# Reshaping a minibinder for a bacterial proteinase inhibitor

Our target is the proteinase inhibitor from Dickeya chrysanthemi.

Here is its sequence: SSLRLPSAAELSGQWVLSGAEQHCDIRLNTDVLDGTTWKLAGDTACLQKLLPEAPVGWRPTPDGLTLTQADGSAVAFFSRNRDRYEHKLVDGSVRTLKKKA

And here is our starting minibinder: GELRELNYIRLEVEGRLFEAYVQYEGGKIVYIYVPPGASKALIKKAVRVVIEKFLAYLRGEESDFRPADVEPEQVEELRKAAEKLRRKLRSQ

The two are predicted to dock like this:
């Protein structure tokens, strides 16, 4: 069966990016960054500890969401597993996105 | 709203991350998200990989493609982004 592509409004809000012993608060906004990519707000220094580059944008995907650079290019693909979204780095460590209640 | 079934894939080509939506009928790429500064050659290579993977998917082979239901408004936004990319590539 097909996966439904969620809207940005559906996934927008306050989220936490976690990995190892670090937690970064982020906001997935519905303000458009470029085309089909929306703005992400968060502490750059925190985000750079968890991902190869600090994202400034995001978009929904059928199987999760993508965090992006300013030009919309992907920094990390996150796959949905129930209420959390997971990204595995090259070294095998896992990063998790979870929406705050 | 009427949903349109597309097929979605995430892939890595030469160490760079790409995403693509492919229309089931005819195997046409609706949109491909490209990394910044990707050369025309790299983009063409990524398109070839997407097409080859999509053909394997249609033959029933193991694939990373996922069927996706996309609202007409979202399809239209993808098409607008695709046209913008094509214009950028033509202008160099």
């Amino acid at each position: 069966s097909s996966l439904r592509l969620p809207s940005a409004a559906e996934l927008s809000g306050q989220w936490v990016l976690s990995g190892a012993e670090q937690h970064c608060d982020i906001r997935l906004n519905t303000d458009v960054l470029d085309g089909t990519t929306w703005k992400l707000a968060g502490d750059t220094a925190c985000l750079q500890k968890l991902l190869p580059e600090a994202p400034v944008g995001w978009r929904p995907t059928p199987d999760g969401l993508t965090l992006t650079q300013a030009d919309g290019s992907a920094v990390a693909f996150f796959s949905r597993n129930r209420d959390r979204y997971e990204h595995k780095l090259v070294d095998g460590s896992v990063r998790t996105l979870k929406k705050k209640a | 709203g009427e949903l349109r079934e597309l097929n979605y894939i995430r892939l890595e080509v030469e160490g760079r991350l790409f995403e693509a939506y492919v229309q089931y009928e005819g195997g046409k790429i609706v949109y491909i998200y490209v990394p910044p500064g990707a050369s025309k050659a790299l983009i063409k290579k990524a398109v070839r990989v997407v097409i080859e993977k999509f053909l394997a998917y249609l033959r029933g082979e193991e694939s990373d493609f996922r069927p996706a239901d996309v609202e007409p408004e979202q399809v239209e936004e993808l098409r607008k982004a695709a046209e913008k990319l094509r214009r950028k590539l033509r202008s160099q």

Nothing here is measured: every structure and outcome is a computational prediction.

## 1. E19→D

We begin on the binder's second strand, where E19 forms a salt bridge with target R59, hydrogen-bonds to T66 and rests against F77. On a quick pass, E19→D seems to hurt predicted binding badly.

Aspartate keeps the R59 and F77 contacts but loses T66, and binder R10 loses its salt bridge to target D63. The charge is the same, so reach probably matters. The starting design remains the current lead.

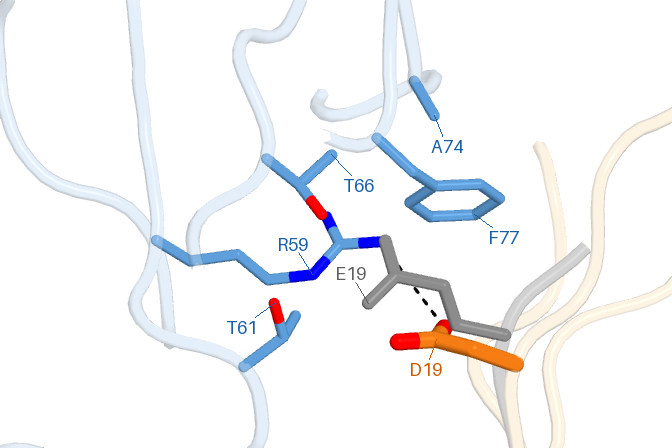
E19→D near target R59, T61, T66, A74 and F77, with the old side chain gray, the new one orange and target residues blue. Only one of the repeated predictions is pictured each time, with dashes for its possible hydrogen bonds; the discussion ignores those that don't recur across predictions.

## 2. D69→E

On the binder's fourth strand, D69 makes backbone hydrogen bonds with target L3 and L5. In this model, D69→E appears to leave the binder better at binding the target.

The backbone pairing survives, and the longer side chain now lies against target R4, which may explain the gain. This variant becomes the current lead.

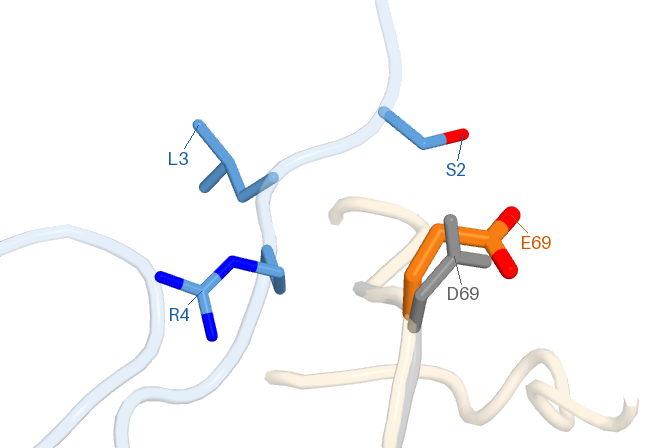
D69→E beside target S2, L3 and R4.

## 3. P67→I

Nearby, binder P67 only grazes target L3 in the current lead. Predicted engagement of the target by the P67→I variant persists essentially unchanged.

Isoleucine makes the same glancing contact, apparently offering nothing new, so we keep proline.

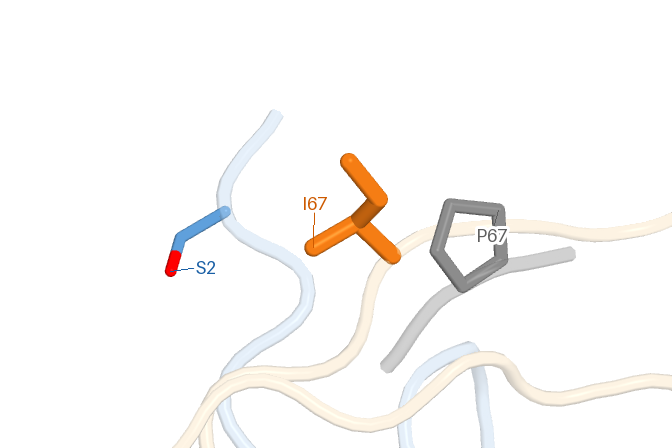
P67→I beside target S2.

## 4. A68→V

Next door, binder A68 sits against target P62. If A68→V is engineered into this binder, the target is expected to find it a much looser partner.

Yet valine touches target L3, R4 and L5 as well as P62. Elsewhere, binder E19 loses its hydrogen bond to target T66, and binder L17 leaves target A74. The extra bulk may be nudging the partners out of alignment. Alanine stays.

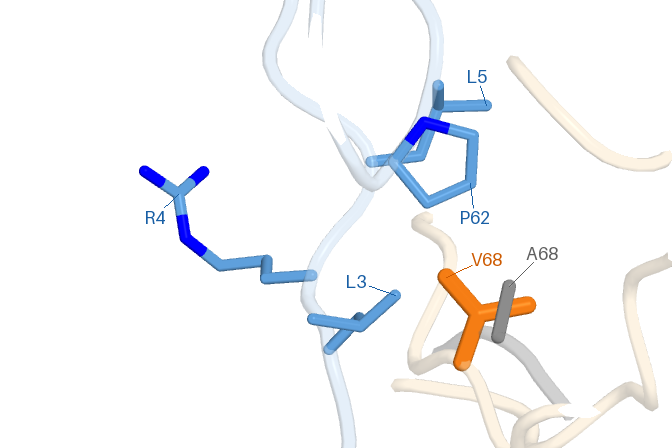
A68→V among target L3, R4, L5 and P62.

## 5. R66→I

Still on the fourth strand, binder R66 leans on target L3. At first look, R66→I seems to hurt predicted binding.

Isoleucine keeps L3 and adds target D63, but binder Q74 loses its hydrogen bond to the target's L5 backbone, and binder L17 leaves target A74. Perhaps a side chain that branches so near the backbone fits awkwardly here. We keep the current lead.

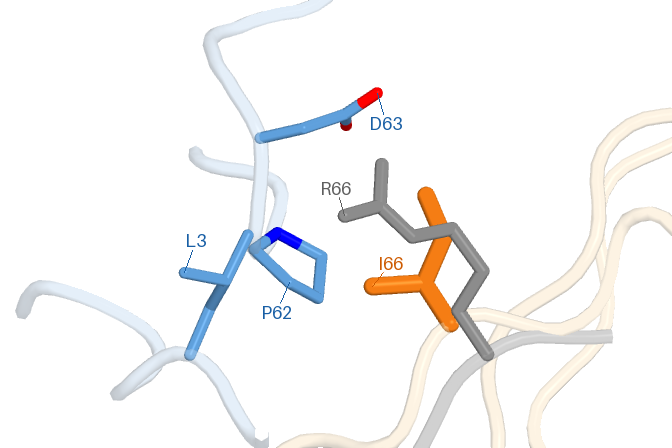
R66→I with target L3, P62 and D63.

## 6. Y8→I

Now we cross to the binder's first strand, where Y8 lies against target T61 and P62. In the model, Y8→I leaves the binder far worse at binding.

No reliable bound arrangement emerges, so we have no new contacts to inspect. Aromatic rings often stack well on proline, and isoleucine plausibly cannot replace that flat surface. Tyrosine stays.

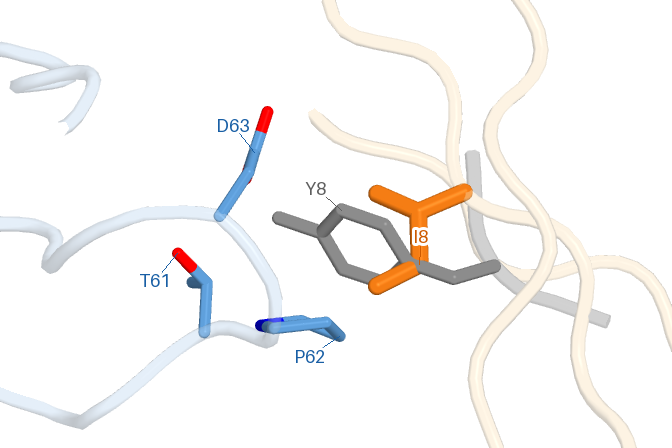
Y8→I with target T61, P62 and D63.

## 7. P35→F

On the binder's third strand, P35 contacts target R59. Predicted engagement by the P35→F variant intensifies slightly.

The new ring merely brushes target T36, while binder P36 gains target G72 and binder A68 gains target L3. The benefit may therefore be indirect. This variant becomes the current lead, carrying E69 with it.

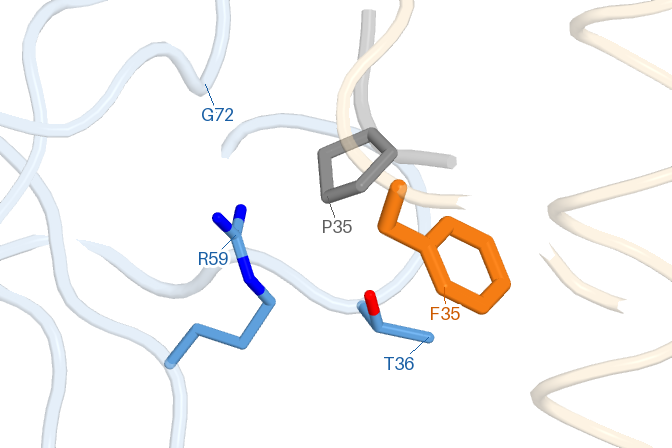
P35→F near target T36, R59 and G72.

## 8. Q23→L, R66→I and E77→Q

Binder Q23, on the second strand, has no lasting target contact. Binder R66 rests on target L3, and E77, on the binder's second helix, skims target T36 and W38. With Q23→L, R66→I and E77→Q built in, the prediction is that the target will probably find this a looser partner.

Neither L23 nor Q77 holds a steady contact. I66 touches target L3 and D63, and the bond from binder Q74 to target L5 disappears again. That echoes R66→I alone, though we cannot apportion blame. None of these substitutions is kept.

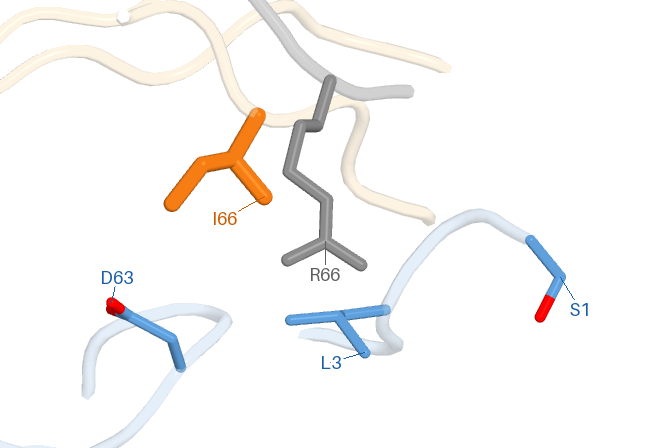
R66→I, one of this variant's substitutions, with target S1, L3 and D63.

## 9. R66→L

What about leucine, where binder R66 meets target L3? On a quick pass, R66→L seems neutral for predicted binding.

Leucine touches target L3 and D63 as isoleucine does, and binder Q74 loses the same bond, so those contacts don't explain the difference. Arginine's charge looks dispensable, and branching farther from the backbone may be easier to accommodate. With no gain, we keep arginine.

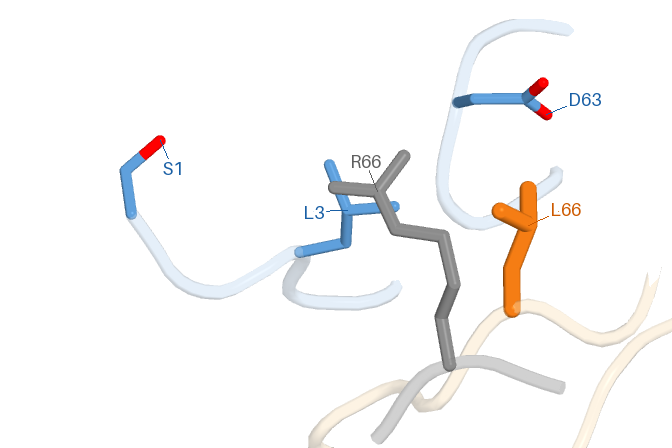
R66→L with target S1, L3 and D63.

## 10. R10→Y

Back on the first strand, binder R10 forms a salt bridge with target D63 and lies against F77. In this model, R10→Y appears to make binding much worse.

Tyrosine retains F77 but cannot supply the salt bridge, and binder Y8 slips off target T61. The missing charge pair is the likeliest cause. The current lead stands.

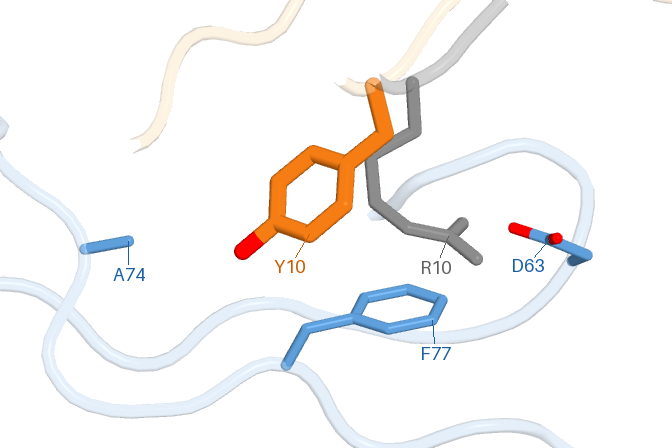
R10→Y with target D63, A74 and F77.

## 11. R66→V

We return to binder R66 and its contact with target L3. Computed engagement by the R66→V variant wanes.

Valine still reaches L3, but binder A68 no longer does, and binder L17 leaves target A74. Valine shares isoleucine's branch at the beta carbon, which leucine lacks, so shape again seems a reasonable explanation. We set this variant aside.

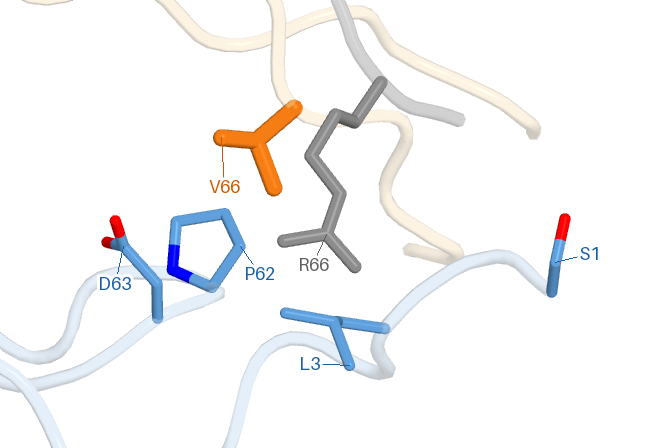
R66→V with target S1, L3, P62 and D63.

## 12. R66→I, E69→D and L78→F

In the current lead, R66 touches target L3, while E69 pairs with the target's L3 and L5 backbone and contacts its R4. Binder L78, on the second helix, scarcely reaches target T36. If R66→I, E69→D and L78→F are engineered in together, the target is predicted to find the binder a tighter partner.

F78 settles against target L5 and T36. D69 keeps the backbone pairing and trades target R4 for a hydrogen bond to S2, and I66 touches target L3 and D63.

Notice that I66 and D69 each fare worse than their alternatives in earlier comparisons. That makes the ring's packing a tempting explanation, but no variant isolates it, so the credit belongs to the combination. All three enter the current lead.

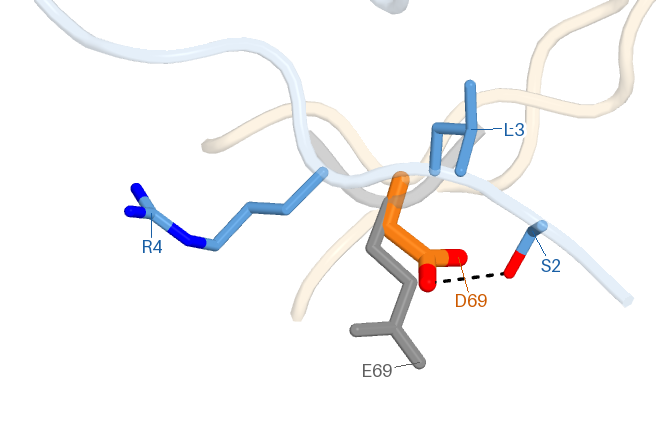
E69→D, one of this variant's substitutions, beside target S2, L3 and R4.

## 13. E5→S, R10→G and E77→F

On the first strand, binder E5 grazes target S2, and binder R10 holds target D63 and F77. Binder E77 lightly touches target T36 and W38. At first look, combining E5→S, R10→G and E77→F seems to hurt predicted binding.

The binder's new phenylalanine covers target G35, T36 and W38, but its serine makes no steady contact and its glycine only skims target F77. The D63 salt bridge is gone, as is the one from binder K84 to target D34. Those losses may outweigh the added packing, though we cannot separate the substitutions. We keep none.

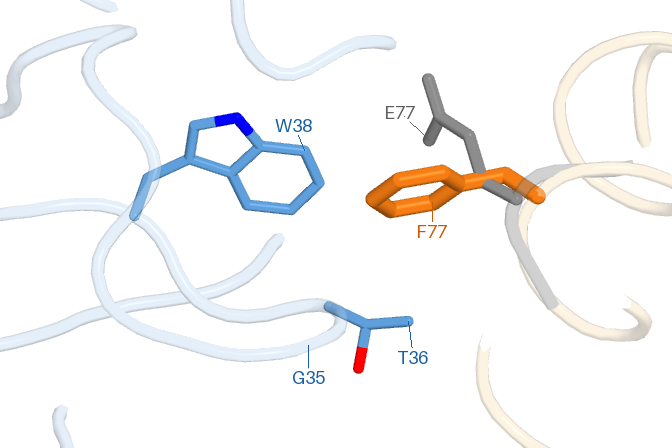
E77→F, one of this variant's substitutions, with target G35, T36 and W38.

## 14. E2→K

Binder E2 sits in a loop, with no persistent target contact. In this model, E2→K appears to leave the binder no better or worse at binding.

Lysine finds no partner either, so the reversed charge is presumably too distant to matter. Glutamate stays.

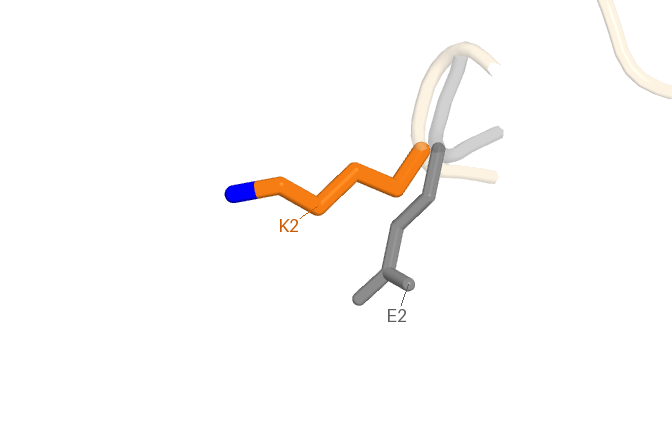
E2→K, with no target residue close enough to draw.

## 15. E5→L

Binder E5 makes only that faint contact with target S2. Predicted engagement by the E5→L variant remains about the same.

Leucine brushes S2 just as lightly and probably buries too little surface to help. The current lead is unchanged.

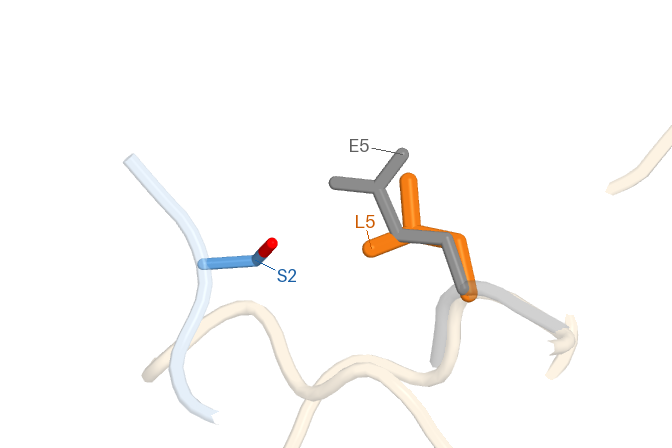
E5→L beside target S2.

## What this target wants

The best design is variant 12, which differs from the start by P35→F, R66→I and L78→F. It is predicted to bind far better than the starting design, with a confidently modelled interface.

Here is its sequence: GELRELNYIRLEVEGRLFEAYVQYEGGKIVYIYVFPGASKALIKKAVRVVIEKFLAYLRGEESDFIPADVEPEQVEEFRKAAEKLRRKLRSQ

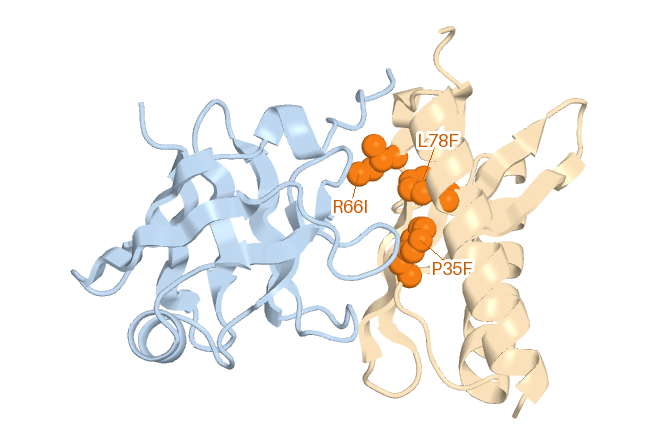
The final complex, with the target pale blue, the binder pale orange and side chains that differ from the start as orange spheres.

So what do we take home? The predictions favor a binder whose fourth strand pairs with the target's N-terminal backbone at L3 and L5, here through positions 67 and 69. Binder Y21, V70, Q74 and F78 gather around target L5, although the evidence for F78 comes only from a combination.

They also favor an aromatic ring at binder position 8 against target T61 and P62, arginine at 10 for target D63, and glutamate at 19, long enough to reach both target R59 and T66. Binder R16 and K84 add salt bridges to target D71 and D34, though neither is tested directly. Phenylalanine at 35 helps slightly, while the single substitutions at 2, 5 and 67 change little.

Finally, the predictions argue against enlarging binder A68 to valine, placing a beta-branched residue at 66 on its own, or trading salt bridges for extra packing.